Substitutions in a nanobody against Methylobacterium symbioticum carbonic anhydrase

Target sequence: MGGLAGCLLCAGTRSFAAEEHHWSYAGATGPDHWGDGDPQALACRAGTEQSPIDIRTTTRASLPRLNLAWKPVAGDVVNNGHTIEVTTPGAGGMDVGGMHYDLVQVHFHAPSEHRIDGRAFPMEAHFVHRHGPSGALGVLGVFLAEGRPNLAFAQVMAAMPERSGGRAPLPAPLALEGLVPASRRYWSYEGSLTTPPCSEIVDWRVCVDPVEVAAADIARFTALYPMNARPIQQANRRFVLVSE

Starting nanobody: QVQLQESGGGLVQAGGSLRLSCAASGRDFSDYDMGWFRQAPGKEREFVAAISSFGGTTKYVDSVKGRFTISRDNSKNTVYLEMNSLKPEDTAVYYCGAMISLGAVSDDVNRFHYWGQGTQVTVSS

Computed backbone of the complex, before any changes:
Amino acid sequence: MGGLAGCLLCAGTRSFAAEEHHWSYAGATGPDHWGDGDPQALACRAGTEQSPIDIRTTTRASLPRLNLAWKPVAGDVVNNGHTIEVTTPGAGGMDVGGMHYDLVQVHFHAPSEHRIDGRAFPMEAHFVHRHGPSGALGVLGVFLAEGRPNLAFAQVMAAMPERSGGRAPLPAPLALEGLVPASRRYWSYEGSLTTPPCSEIVDWRVCVDPVEVAAADIARFTALYPMNARPIQQANRRFVLVSE
Amino acid sequence: QVQLQESGGGLVQAGGSLRLSCAASGRDFSDYDMGWFRQAPGKEREFVAAISSFGGTTKYVDSVKGRFTISRDNSKNTVYLEMNSLKPEDTAVYYCGAMISLGAVSDDVNRFHYWGQGTQVTVSS
């Protein structure tokens, strides 16, 4: 199964493995099929700690503070075929519970991937971090609600490339703190990447409060990606903790 | 942890071909995107090619497009770089790198956290 299979972008064919996408958000390659017949994505089908989840029953706990130490981002906005991603070279990280996570990238989903009591927000931002010693990921999730314009989100939407594979520099340093609520209350649970291979290596932290963004900026995103959210997965035996 | 070991380097005449291999040991090879980078004397390590863990998506630096092909054999936990039409400018130590797959292949050296020891490729004119 290696090689040229269904790749419409291979017309120039300098590589027969180039730009093959075996997964999407709809149809025969959509989320219901991510784990079908491919051992590389078995966790998508058989994993017991999958994300996203519907946040319903939670347990109050004394959770560590989210100490964000992000620097202004001088990176690129990338259309990677599945989302819009902001690269974050040298942009610092976050400290949580004595663990330091380096910021890797930020990307977006519409509608939100996590739900609260079955309800979705218009969008969700994922700030992907890596804990160097263990290799585990720490993803901070923030719901985006329609409301007042948000400068940081507007900058990303204005710079995003329209075509898959496109890359454009941010025109000015991006202050990511503007995309995080002032309240640092969060839900915490163990989960997975929400895209193949659905690896169960993510310490999820989802902010309780949403951030407002302009409707026009949501519409710019959904013009490119009308729907790029994985369906809700079973919580199974997991506890979802909430900070008080 | 994943451990990486490259092989297949050597001396070759301009216009010739080599195939590099990178054997991965450890667990969950399916969780990693794999890449090839190279470092010539006095230069920084530069991106050559990358391949996703899932779906066969690839990326190449422009200078090797049409000449180099990255592939992986997940049953053998091995990544390959088929290098054709080699030029003296391709002379370098070639490194295999691994990163946790995030759904899109990357050319950013700073995202690759596991590295092999390197294999020398020398292209004579």

The site combined target loops carrying Trp23, Asp38, Asn80 and Pro196 with strands carrying Glu85, Val104, Arg130 and Arg167. The nanobody approached mainly through CDR2 and CDR3. Numbering is sequential along each chain, not an antibody scheme.

All structures and outcomes came from comparing computer-predicted interfaces, and none was measured. Each trial was compared with the parent, the best design up to then. Substituted residues are always the binder's, and the partners they touch are the target's.

Trial 1. Phe54 to Leu and Gly55 to Leu in CDR2 came with Ala104 to Ser in CDR3. Phe54 had packed against Trp23, Asp38, Ala41 and Pro196, Gly55 had grazed Glu20 and His22, and Ala104 had rested on Asn80. Predicted binding was sharply reduced, with no reliable docking. Leucine may have covered the Trp23 and Pro196 surface less well than a flat ring.

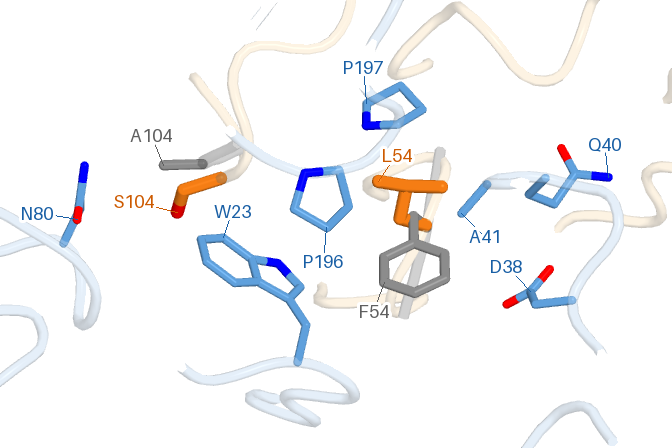
Phe54 to Leu and Ala104 to Ser overlaid on the parent's pose, with old side chains gray, new ones orange and target residues, including Trp23, Asn80 and Pro196, blue. Only one of the repeated predictions is pictured each time, with dashes for its possible hydrogen bonds; the text goes by what most predictions agree on, which may be fewer bonds.

Trial 2. Gly55 to Leu and Ala104 to Ser were now joined by Asp31 to Asn in CDR1, where the aspartate had hydrogen-bonded to Ser199. Predicted binding improved, making this the parent. Asn31 kept that bond, and Ser104 added one to His82. Leu55 lay against His21, His22 and Trp23, its backbone bonding to Asp38, so it plausibly filled space that glycine had left empty. The contrast with trial 1 suggested that Phe54 mattered, although position 31 also differed.

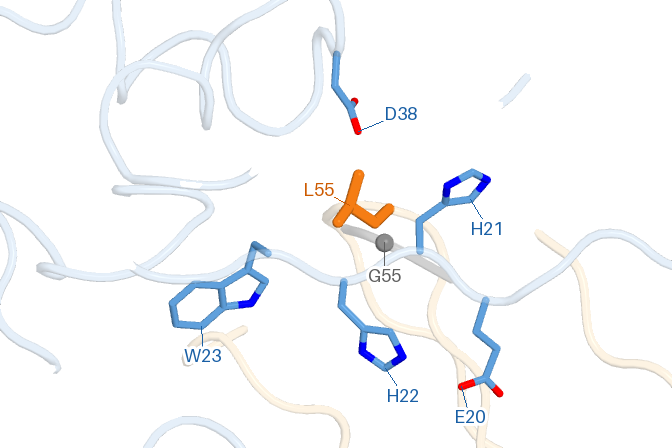
Gly55 to Leu beside target His21, His22, Trp23 and Asp38.

Trial 3. CDR3 received Asn110 to Asp, Arg111 to Gln and His113 to Phe. Asn110 had brushed Pro89, Arg111 had salt-bridged Glu85, and His113 had hydrogen-bonded to Arg130. Predicted binding improved, and all three were carried forward. Asp110 settled against Pro89, Gln111 hydrogen-bonded to Glu85, and Phe113 contacted both Arg130 and the target's Val104. Better nonpolar coverage may have outweighed the lost salt bridge.

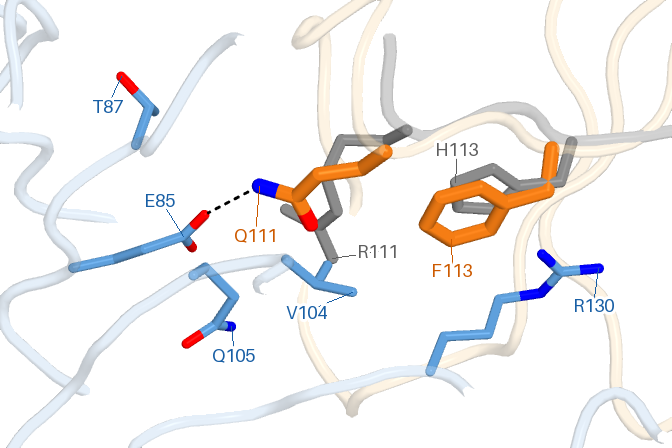
Arg111 to Gln and His113 to Phe near target Glu85, Val104 and Arg130.

Trial 4. The substitutions were Leu55 to Val, Gly103 to Glu and Ser104 to Asn. Leu55 had covered His21 through Trp23, Gly103 had made backbone hydrogen bonds to Trp23 and Pro196, and Ser104 had bonded to His82. Predicted binding was greatly reduced, and no dependable complex emerged. Valine has less reach, and glutamate may have crowded a close backbone approach.

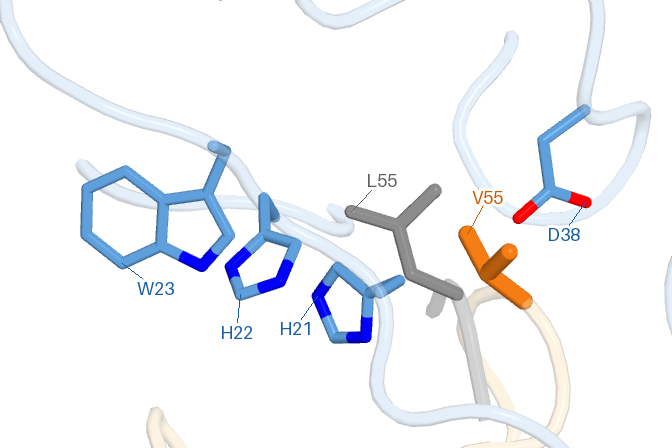
Leu55 to Val with target His21, His22, Trp23 and Asp38.

Trial 5. Asn31 to Asp, Gln111 to Arg and Phe113 to His restored starting residues at the contacts with Ser199, Glu85 and the target's Val104, respectively. Predicted binding was reduced. The Glu85 salt bridge returned, but His113 no longer reached Val104, and Gly103 lost its bond to Pro196. Since Asp110 remained, at least one of the three replaced residues had apparently been contributing.

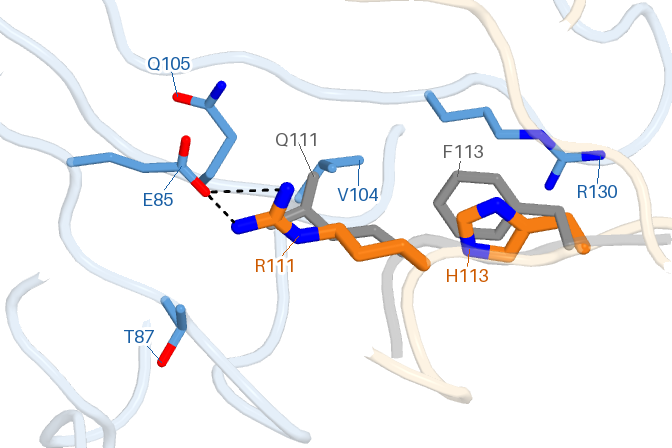
Gln111 to Arg and Phe113 to His near target Glu85, Val104 and Arg130.

Trial 6. Ser30 to Asp, Leu55 to Ser and Gln111 to Arg replaced residues touching Gln40, the His21 to Trp23 stretch and Glu85, respectively. A large reduction in predicted binding followed. Arg111 formed its salt bridge, but Asp30 and Ser55 made only glancing contacts, and the backbone bonds from binder Leu102 to Thr195 and Gly103 to Trp23 disappeared. Losing leucine's bulk may have loosened both neighboring loops.

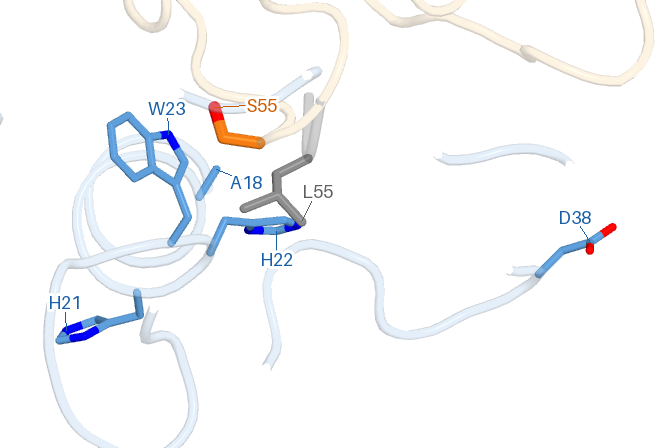
Leu55 to Ser near target Ala18, His22 and Trp23.

Trial 7. Phe54 to Ile was combined with Leu102 to Tyr and Gly103 to Val. Phe54 and Gly103 had both engaged Trp23 and Pro196, while Leu102 had leaned on Gln105 and bonded to Thr195. Predicted binding was heavily reduced, leaving the placement uncertain. Ring loss or crowding at the CDR3 tip could each have been responsible.

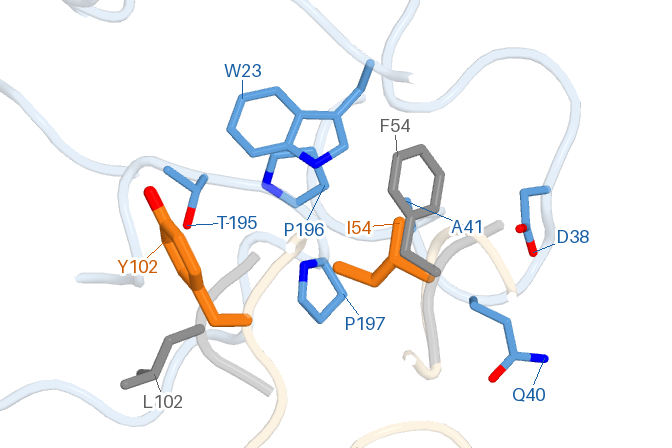
Leu102 to Tyr and Phe54 to Ile on the parent's pose, near target Trp23, Thr195 and Pro196.

Trial 8. Ser30 to Thr, Ser101 to Asp and Leu102 to Ile altered residues lying against Gln40, Pro197 and Gln105, respectively. Predicted binding was much reduced, without a trustworthy model of the complex. Charge beside the proline, or branching near the backbone bond to Thr195, may have been unwelcome.

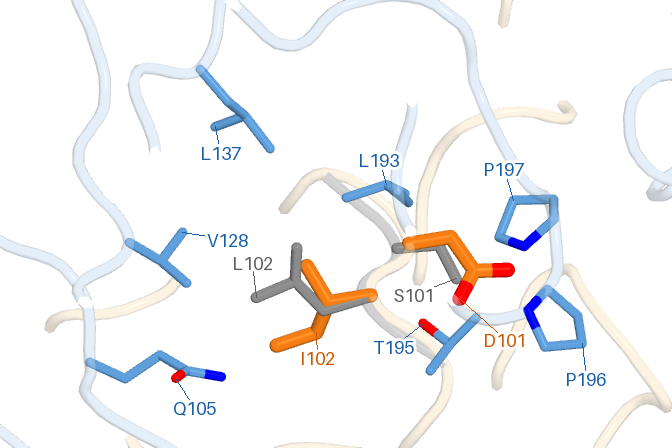
Leu102 to Ile and Ser101 to Asp on the parent's pose, near target Gln105, Thr195 and Pro197.

Trial 9. Phe54 to Gly, Leu55 to Met and Ser101 to Gly changed both CDR2 residues on Trp23 and the serine on Pro197. Predicted binding was severely reduced, and no convincing arrangement was found. Removing the whole ring seemed the likeliest cause, so this said little about methionine.

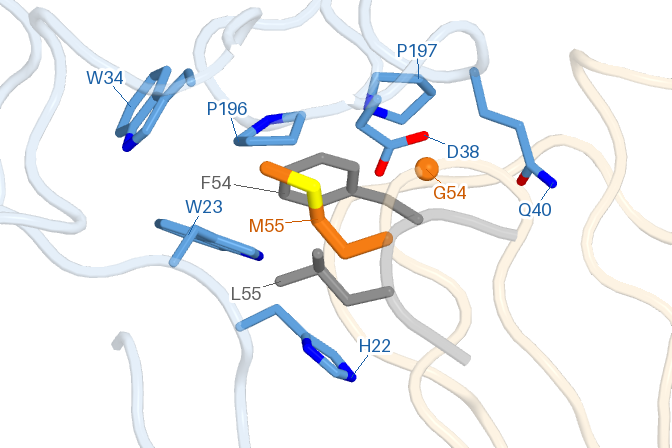
Leu55 to Met and Phe54 to Gly near target His22, Trp23 and Pro196.

Trial 10. Phe54 to Trp, Gly103 to Ile and Ser104 to Leu enlarged two residues touching Trp23 and Pro196 and one touching Asn80 and His82. The reduction in predicted binding was large, and the docking was unreliable. Together they may have added more volume than the site could hold.

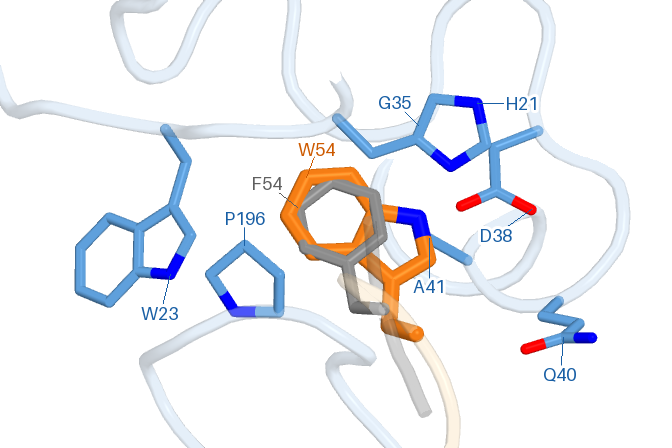
Phe54 to Trp among target Trp23, Asp38, Ala41 and Pro196.

Trial 11. Ser53 to Arg was paired with Phe113 to Trp. Ser53 had hydrogen-bonded to Gln40, and Phe113 had covered the target's Val104 and Arg130. Predicted binding was strongly reduced. With no credible complex, there were no contacts to show which larger side chain was at fault.

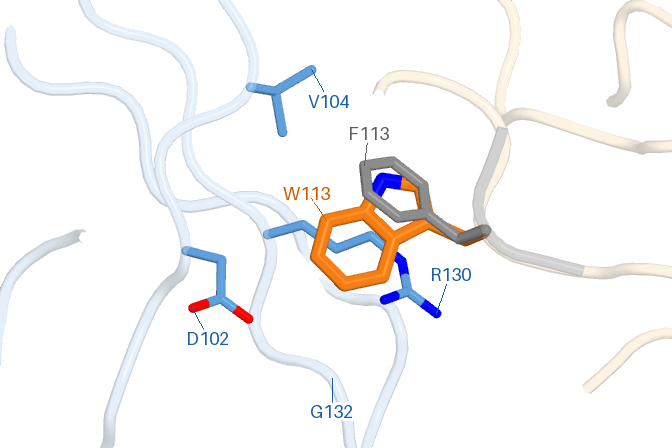
Phe113 to Trp on the parent's pose, near target Val104 and Arg130.

Trial 12. Phe54 to Tyr and Ser104 to His changed the ring against Trp23 and Pro196 and the serine bonded to His82. Predicted binding was essentially unchanged, and the parent stayed. Tyr54 kept the ring's packing and added a hydrogen bond to the Trp34 backbone, while His104 bonded to Asn80 and Glu85 instead of His82. Both positions seemed to accept related chemistry, though opposing effects could have cancelled.

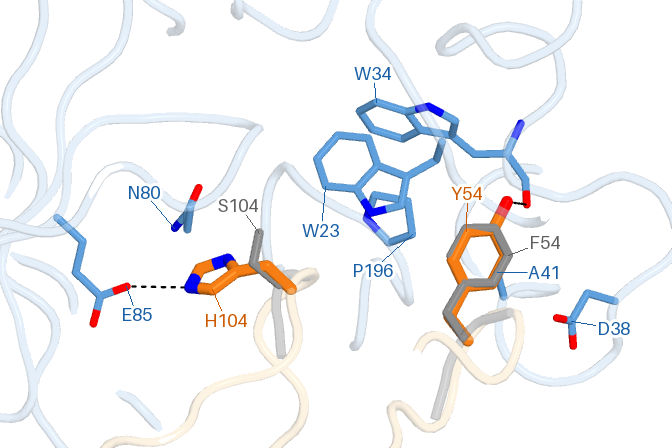
Phe54 to Tyr and Ser104 to His with target Trp23, Trp34, Asn80 and Glu85.

Trial 13. Phe54 to Tyr came with Leu55 to Gly and Ser104 to Gly, removing side chains that had touched His21 through Trp23, and Asn80 and His82. Predicted binding was markedly reduced. The nanobody shifted, and both glycines made only faint contact. Because tyrosine had been tolerated in trial 12, the missing side chains were the likelier cause.

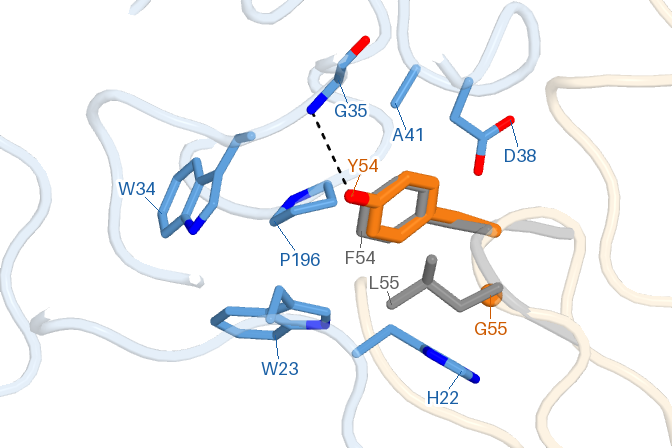
Phe54 to Tyr and Leu55 to Gly near target His22, Trp23 and Asp38.

Trial 14. Asn31 to Leu and Gly103 to Ile replaced the residues bonded to Ser199 and to Trp23 and Pro196, respectively. Predicted binding was reduced by a wide margin. Leu31 lost its hydrogen bond. Ile103 pressed against Trp23, His82, Thr83, His107 and Thr195, but both of glycine's backbone bonds were gone. Extra packing apparently could not replace those polar contacts.

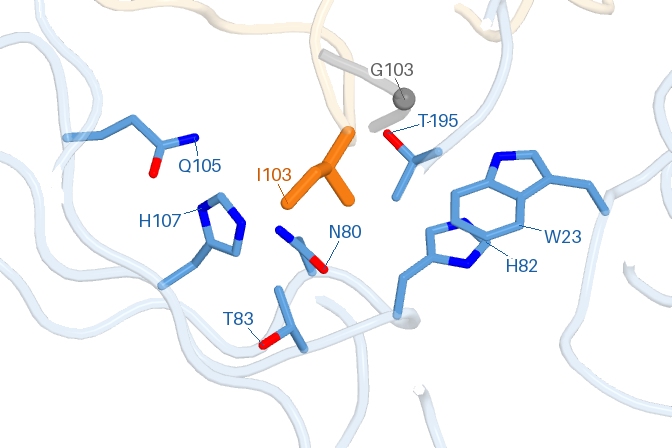
Gly103 to Ile among target Trp23, His82, His107 and Thr195.

Trial 15. Leu55 to Gly, Ser104 to Val and Gln111 to Leu changed the leucine on His21 through Trp23 and the partners of His82 and Glu85. Predicted binding was again greatly reduced, with no secure placement. The variant had lost bulk at a packing position and hydrogen-bonding groups at two polar ones, and any of these could have mattered.

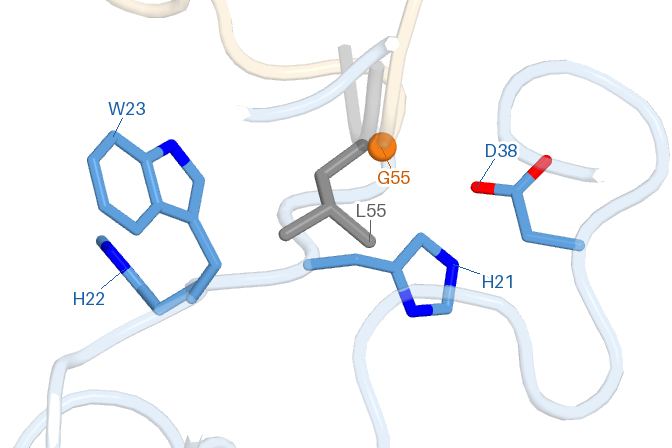
Leu55 to Gly beside target His21, His22 and Trp23.

Trial 16. Asn31 to Tyr, Phe54 to Lys and Phe113 to Trp altered the contacts with Ser199, the Trp23 patch and Arg130, respectively. The model gave sharply reduced binding and an uncertain orientation. Lysine was probably a poor substitute for a ring, even with Asp38 nearby.

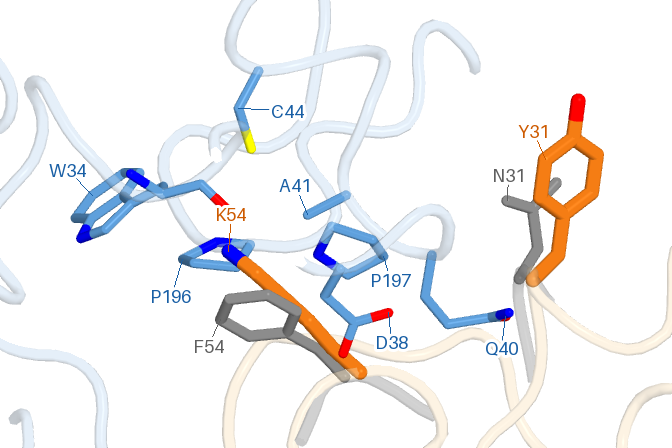
Phe54 to Lys and Asn31 to Tyr on the parent's pose, near target Trp34, Asp38 and Pro196.

Trial 17. Asp107 to Gly and Asp108 to Glu changed adjacent CDR3 acids. Asp107 had salt-bridged Arg167, and Asp108 had rested on Thr87. Predicted binding improved, and both were kept. Gly107 made no stable contact, while Glu108 stayed on Thr87 and took over the salt bridge. The longer acid may have reached Arg167 more comfortably, or glycine may have relaxed the loop.

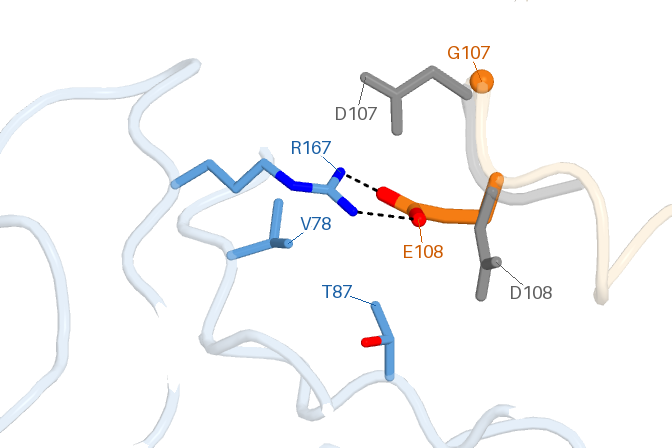
Asp108 to Glu and Asp107 to Gly near target Val78, Thr87 and Arg167.

The best design came from trial 17 and also carried the substitutions of trials 2 and 3. Its modelled interface was confident, and its predicted binding was greatly improved over the start.

Final sequence: QVQLQESGGGLVQAGGSLRLSCAASGRDFSNYDMGWFRQAPGKEREFVAAISSFLGTTKYVDSVKGRFTISRDNSKNTVYLEMNSLKPEDTAVYYCGAMISLGSVSGEVDQFFYWGQGTQVTVSS

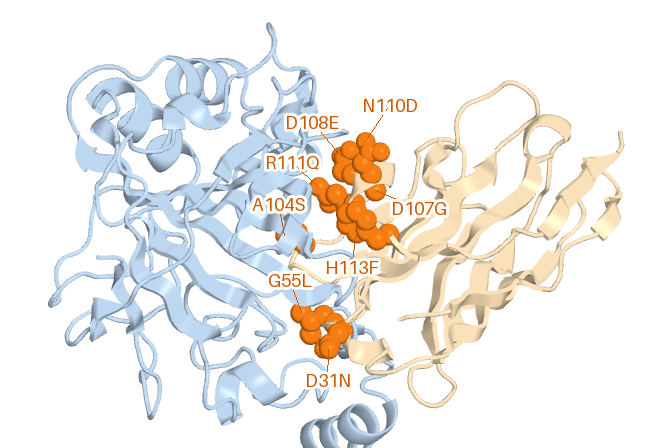
The final complex, with the target pale blue, the binder pale orange and side chains differing from the start as orange spheres.

Since substitutions always came in groups, the preferences at individual positions were inferences. In CDR2, the predictions favored Phe or Tyr at 54 against the target's Trp23 and Pro196, and Leu at 55 along His21 through Trp23. At the CDR3 tip they favored Ser101, Leu102 and Gly103, which let the backbone bond to Thr195, Trp23 and Pro196.

Around that core, they favored hydrogen-bonding side chains: Asn31 for the target's Ser199, Ser or His at 104 near Asn80, and Gln111 for Glu85. Phe113 suited the target's Val104 and Arg130, and Glu108, alongside Gly107, supplied the acid for Arg167.

The predictions argued against losing the ring at 54, shrinking 55, adding a side chain at 103, or making 104 or 111 hydrophobic. Tryptophan at 54 or 113 appeared only in poorly scoring combinations, and an added salt bridge or hydrogen bond did not by itself guarantee better predicted binding.